Designing a nanobody against a Collimonas receiver domain

How does a binder grip a surface where greasy side chains lie right beside charged ones? It has to cover the nonpolar atoms without stripping water from charges that it cannot pair. That is the problem posed by our target, a response regulator receiver domain-containing protein from Collimonas, at a site where a helix runs alongside a strand.

Here is the target: MNTIAELSILIVEDHPLQQKLLAEQLHRWGCHSVVVANDGVEAIEVMARLPVDVVFCDINMPNMNGSRFAVRQAELARNAGQALPMLVWMSSDERKVLDLHIMLAREAGFPHVCAYSKPPTASTVLQILRNVLLFKEGRVV

Here is the starting nanobody: QVQLQESGGGLVQPGGSLRLSCAASGSITRFLAIGWYRQPPGKQREWVATIFREGVTNYADSVKGRFAISRDNAKNTVYLQMNDLKPEDTAVYYCNAFKGGRDSWGQGTQVTVSS

Folding the sequences together gives this model.
Amino acid sequence: MNTIAELSILIVEDHPLQQKLLAEQLHRWGCHSVVVANDGVEAIEVMARLPVDVVFCDINMPNMNGSRFAVRQAELARNAGQALPMLVWMSSDERKVLDLHIMLAREAGFPHVCAYSKPPTASTVLQILRNVLLFKEGRVV
Amino acid sequence: QVQLQESGGGLVQPGGSLRLSCAASGSITRFLAIGWYRQPPGKQREWVATIFREGVTNYADSVKGRFAISRDNAKNTVYLQMNDLKPEDTAVYYCNAFKGGRDSWGQGTQVTVSS
Repeated sequence: MNTIAELSILIVEDHPLQQKLLAEQLHRWGCHSVVVANDGVEAIEVMARLPVDVVFCDINMPNMNGSRFAVRQAELARNAGQALPMLVWMSSDERKVLDLHIMLAREAGFPHVCAYSKPPTASTVLQILRNVLLFKEGRVV
Repeated sequence: QVQLQESGGGLVQPGGSLRLSCAASGSITRFLAIGWYRQPPGKQREWVATIFREGVTNYADSVKGRFAISRDNAKNTVYLQMNDLKPEDTAVYYCNAFKGGRDSWGQGTQVTVSS
């Protein structure tokens, strides 16, 4: 049985205020396992040590941007025979740019990708968490 | 550069308990991840447990439910509580900390589980 409280969540975001705001929303919805990575390098190291159900990732980051992280992580998962989590892009960009990044992450191998404008509403976060639960249930092997 | 010093190893009977400590020379709150690895006799080093900066933990399947990782940020110390010890838990236990793309390792402490 899977609940929102049991989800393992990774936030990939370089801005401390944005990290805190999303983490607080997740905690309010009952998520206990929330880890924050400041860039794509930290995100890769977290995912090497922790099974993650969903990644909330900023597209635009200075050291390793979101798309480079997605490509690199998909390669690592493929080489290790590991499943990829749901990926949620976070961006201030217009929808056309978001759609491109969704397509690129799917081509890299992420099975479920969506995007929303920063900052997300609480109802948007909840709907994403519900979708993660459905995704996990559909991945029974 | 942080220095890590493990302690608390020893000889214990099967079913017994030990608590390992890893004292860091600096603040442990700056590391992305800090945790424990072990090297059984004649085998490669294997991962045991990790605690992340946010307090989230994860464990290897072989120790899940028996071992608990925790920390005391004020003392810059990470602990591994090991319960229901089995002969296969016999190993040198190493503390590891990860920051900035680099691992720091302690020198290890011996745990021997023998009847």

Nothing was measured at the bench; all structures and outcomes are computed. Residues are numbered sequentially along each chain, without an antibody numbering scheme.

The target's helix presents E42, E45, V46 and R49, followed by L50 and P51 in a loop, and its strand supplies S33 through V36. The nanobody begins with L32 of CDR1, and F98 and D103 of CDR3, against the helix. Its CDR2 reaches across helix and strand with F52, R53, E54, V56 and N58. Each step modifies the current lead, the best design so far, and is compared with it.

1. We begin with L32->M/F52->Y/F98->Y, one substitution in each CDR, and the design ranks far lower. In the starting nanobody, L32 rests on target E42 and V46, F52 on V35, V46, R49 and L50, and F98 on E45. The variant has no reliable predicted pose. Burying a hydroxyl at position 52 could be costly, but we cannot separate the substitutions here. The starting design stays.

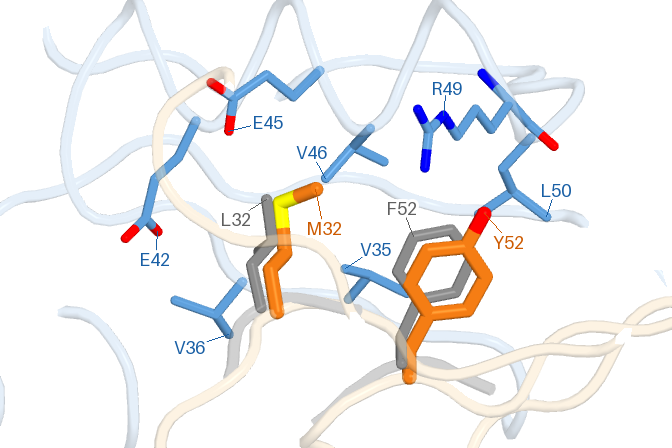
Binder F52->Y and L32->M, with old side chains in gray and new ones in orange, beside target V35, V36, E42, E45, V46, R49 and L50 in blue. The close-ups each come from a single predicted structure, whose polar contacts are dashed; the text follows the consensus of the predictions, so the two can differ.

2. With L32->M alone, the ranking is essentially unchanged. Methionine keeps this CDR1 position's contacts with target E42 and V46 and also reaches E45. A flexible nonpolar chain seems an adequate stand-in for leucine, which points toward one or both tyrosines as the trouble in step 1. We keep leucine.

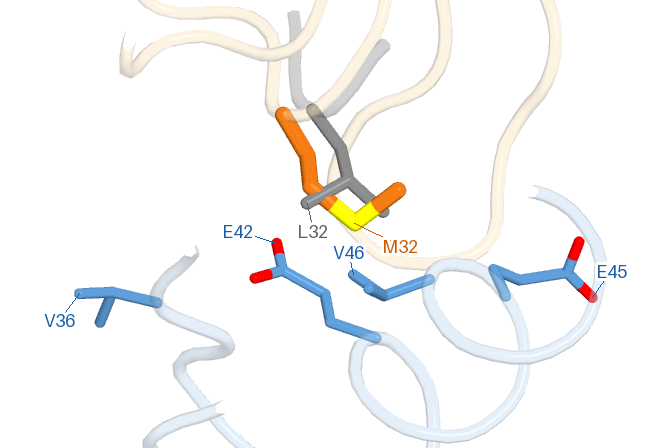
Binder L32->M with target V36, E42, E45 and V46.

3. Next comes F98->K in CDR3, and the modelled interface deteriorates sharply. The phenylalanine lies against target E45, so you might expect lysine to find a salt bridge there. Instead, the variant cannot be placed with confidence. Repulsion from nearby target R49 is one possibility, though we have no contacts to confirm it. The lysine is dropped.

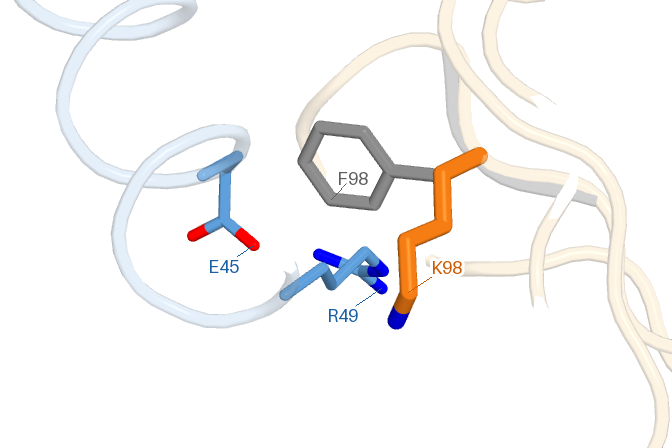
Binder F98->K, overlaid on the earlier pose, with target E45 and R49.

4. At the same position, F98->P is expected to enhance affinity. Proline keeps the contact with target E45 and adds one with R49, which binder T50 now touches too. There is a possible cost, since binder D103 comes close to the like-charged target E45. Perhaps the compact ring lets the surfaces settle together well enough to outweigh that. This becomes the current lead.

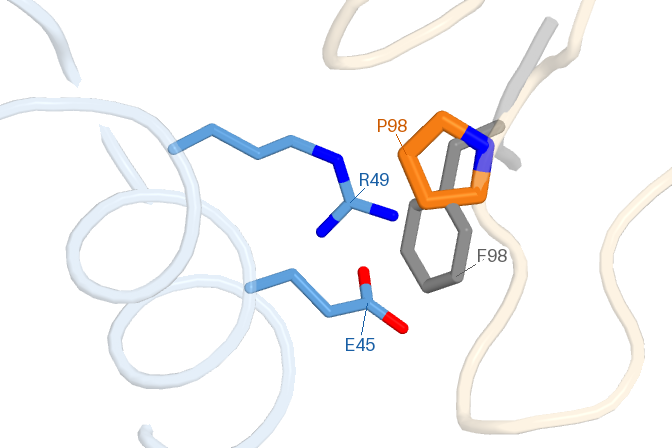
Binder F98->P with target E45 and R49.

5. Back in CDR1, L32->K ranks far lower. In the current lead, this leucine sits against target E42, E45 and V46; with lysine, no dependable pose emerges. Remember that a glutamate has a hydrocarbon stem beneath its charge. Leucine probably covers those stems along with the valine, in a spot that may be too sheltered for an ammonium group. Leucine stays.

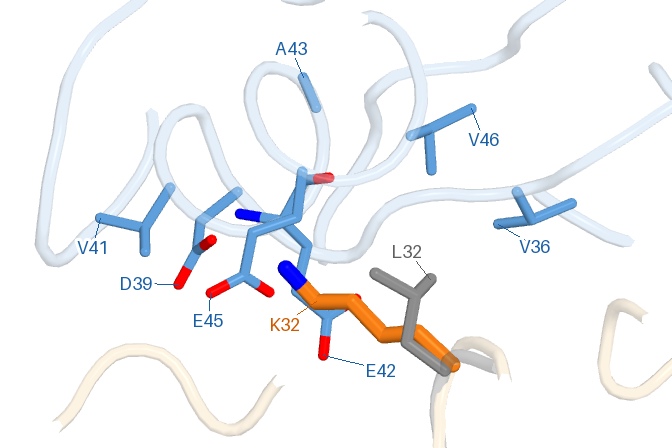
Binder L32->K, overlaid on the earlier pose, with target residues including E42, E45 and V46.

6. With L32->H, the modelled interface deteriorates badly. Leucine's packing against target E42, E45 and V46 gives way to an uncertain arrangement. Histidine is mostly uncharged at neutral pH, so charge is unlikely to be the whole story at this position; polarity and a flat, rigid shape may also be unwelcome. The current lead stands.

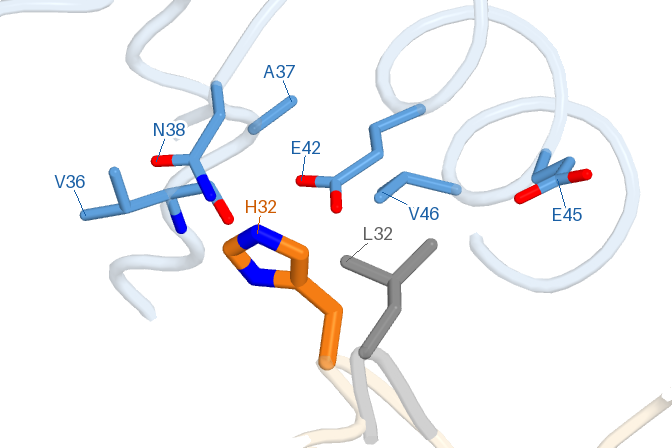
Binder L32->H, overlaid on the earlier pose, with target residues including V36, E42, E45 and V46.

7. One residue along in CDR1 we have A33->W, and the modelled interface improves. Alanine makes no lasting contact, whereas tryptophan hydrogen bonds to target E45 and lies against R49. An indole suits that pair, offering an NH to the carboxylate and a broad face to the arginine. Binder T50 loses its packing on target R49, as does binder P98 on both E45 and R49, so tryptophan appears to take over their work. We carry W33 forward with P98.

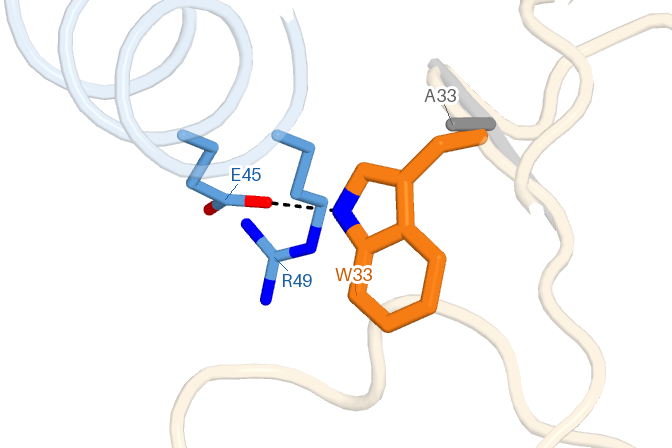
Binder A33->W with target E45 and R49.

8. In CDR3, K99->R leaves predicted affinity about where it was. Neither lysine nor arginine holds a steady contact with the target in this setting, so we are simply exchanging one unengaged positive charge for another. The current lead keeps K99.

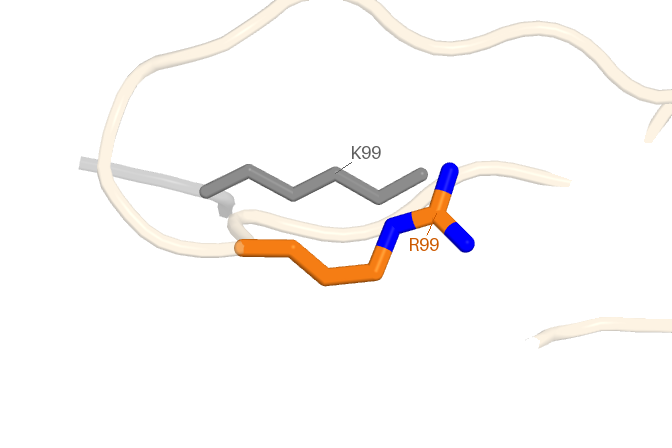
Binder K99->R, with no target residue near enough to be drawn.

9. The substitution L32->Y is expected to reduce affinity greatly. Leucine still contacts target E42, E45 and V46, while the tyrosine variant has no trustworthy pose. Its ring may be too bulky for the space. Taken with methionine, lysine and histidine, this suggests that the position prefers a nonpolar, nonaromatic chain of about leucine's size. We retain L32.

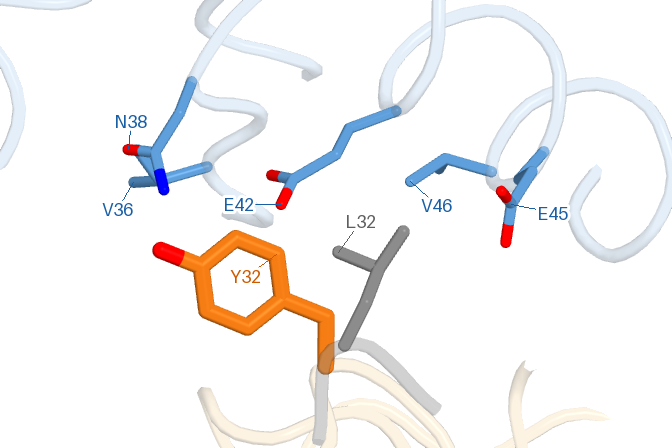
Binder L32->Y, overlaid on the earlier pose, with target V36, N38, E42, E45 and V46.

10. Now take R53->Y/P98->G/K99->R, spanning CDR2 and CDR3: the design ranks higher. Binder R53 gives up a salt bridge to target E42 and a hydrogen bond to the V36 backbone, and tyrosine makes no steady contact in return. Neither does G98, which replaces a proline that only grazes target E45. But binder R99 now packs against target E42 and forms a salt bridge with it, and the backbones of binder G100 and G101 hydrogen bond to target E45. Elsewhere, binder T50 regains target R49, while binder L32 and E54 lose their packing on target E45 and V36, respectively. Since R99 alone changes little in step 8, context seems to matter: glycine may let the loop rearrange, and removing R53 may free its glutamate partner. No single substitution can claim the gain, and all three enter the current lead.

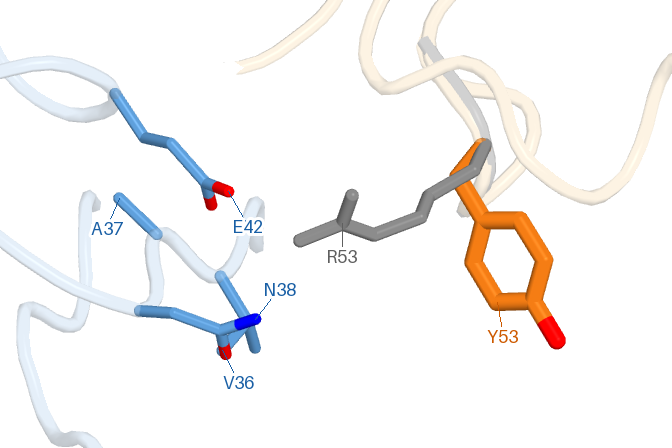
Binder R53->Y with target V36, A37, N38 and E42.

11. With N58->Y in CDR2, the design ranks about level. Asparagine hydrogen bonds to the backbone of target R49 and touches L50; tyrosine loses that bond but spreads over L50 and P51. Binder E54 recovers its packing on target V36, while binder T50 lets go of target R49. Gains and losses apparently cancel, and N58 remains.

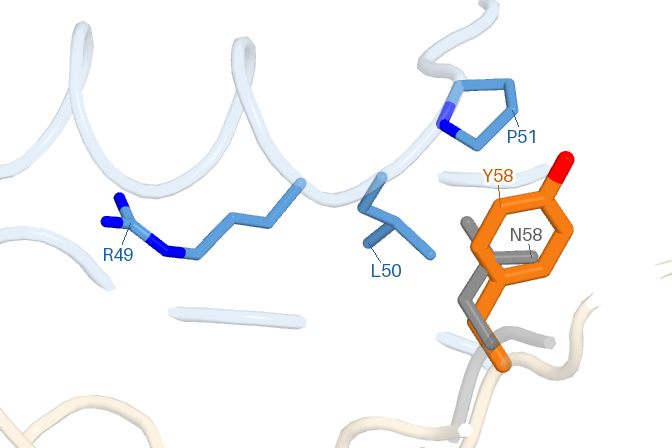
Binder N58->Y with target R49, L50 and P51.

12. Also in CDR2, E54->T is expected to reduce affinity. Glutamate lies along target V35 and hydrogen bonds to the backbone of V36. Threonine bonds to the backbone of target V34 instead, without the packing. The shorter, branched side chain probably covers the strand less well, so we keep E54.

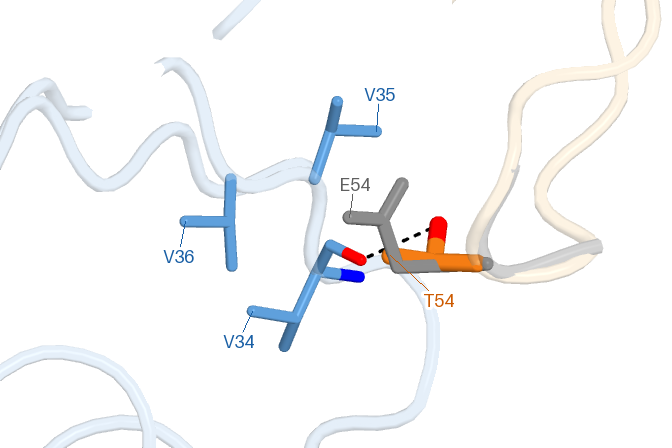
Binder E54->T with target V34, V35 and V36.

13. For R99->T in CDR3, the modelled interface deteriorates severely. Arginine provides both packing and a salt bridge at target E42. Threonine has neither its reach nor its charge, and the variant finds no convincing pose. Because this substitution comes alone, we can infer that the current lead depends on R99, plausibly because binder R53 is no longer there to pair with that glutamate. Arginine stays.

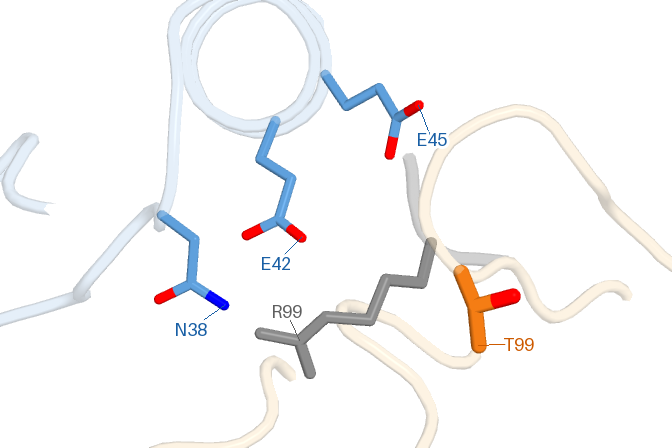
Binder R99->T, overlaid on the earlier pose, with target N38, E42 and E45.

14. The combination L32->I/F52->T/R99->A ranks far lower. It reshapes the side chain on target E42 and V46, removes the ring that spans V35, V46, R49 and L50, and takes away the charge paired with E42. The resulting pose is too uncertain to read. Step 13 suggests that losing arginine could be enough, so we learn little about the other substitutions. None is kept.

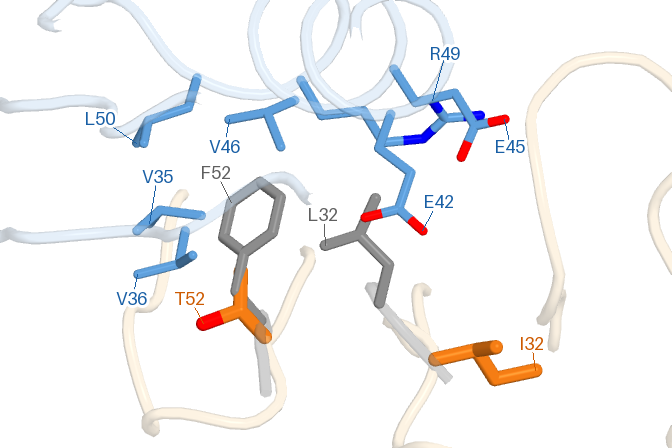
Binder L32->I and F52->T, overlaid on the earlier pose, with target residues including V35, E42, V46, R49 and L50.

15. With L32->I/V56->I/N58->G, across CDR1 and CDR2, the modelled interface deteriorates greatly. Binder I32 touches target E42 but loses V46. Binder I56 keeps valine's contacts with target S33, V35 and L50. Binder G58 only brushes target R49 and L50, without asparagine's hydrogen bond. From the nanobody framework, Y37 gains a hydrogen bond to target R49 and W47 packs against it, yet binder R99 loses both its packing and its salt bridge at target E42. The nanobody may have shifted on the site, though we cannot say which substitution is responsible. The current lead is unchanged.

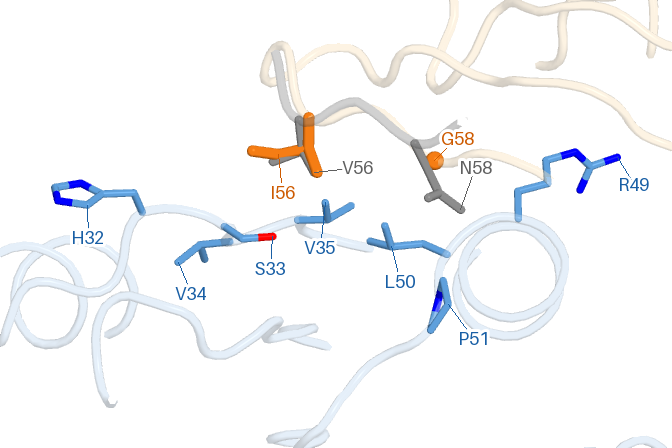
Binder V56->I and N58->G with target residues including S33, V35, R49 and L50.

The best design overall is therefore the one from step 10, which carries A33->W/R53->Y/F98->G/K99->R relative to the start. It ranks far higher than the starting nanobody, and its interface is predicted with confidence.

Here is its sequence: QVQLQESGGGLVQPGGSLRLSCAASGSITRFLWIGWYRQPPGKQREWVATIFYEGVTNYADSVKGRFAISRDNAKNTVYLQMNDLKPEDTAVYYCNAGRGGRDSWGQGTQVTVSS

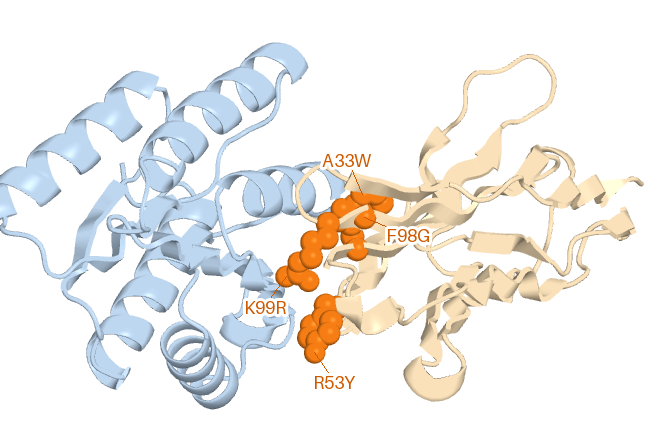
The whole final complex, with the target in pale blue, the binder in pale orange and side chains that differ from the start as orange spheres.

So what does this target want? At the centre, the predictions favor nonpolar cover: leucine or methionine at binder position 32 over target V46, with F52 and V56 over target V35 and L50. Those last two positions are never varied alone, so their case rests mainly on contacts. At the edges, binder E54 is preferred to threonine along the strand, and position 58 accepts either asparagine's hydrogen bond or tyrosine's packing.

On the charged helix, the predictions favor well-placed partners: binder W33 against target E45 and R49, binder R99 paired with target E42, and the backbone of binder G100 and G101 bonded to target E45. That CDR3 arrangement appears in the company of Y53 and G98. The predictions argue against lysine, histidine or tyrosine at binder position 32, lysine at 98, and giving up R99 once it is engaged. An acidic neighbour alone is no reason to add a positive charge; the side chain also has to fit the space and reach its partner.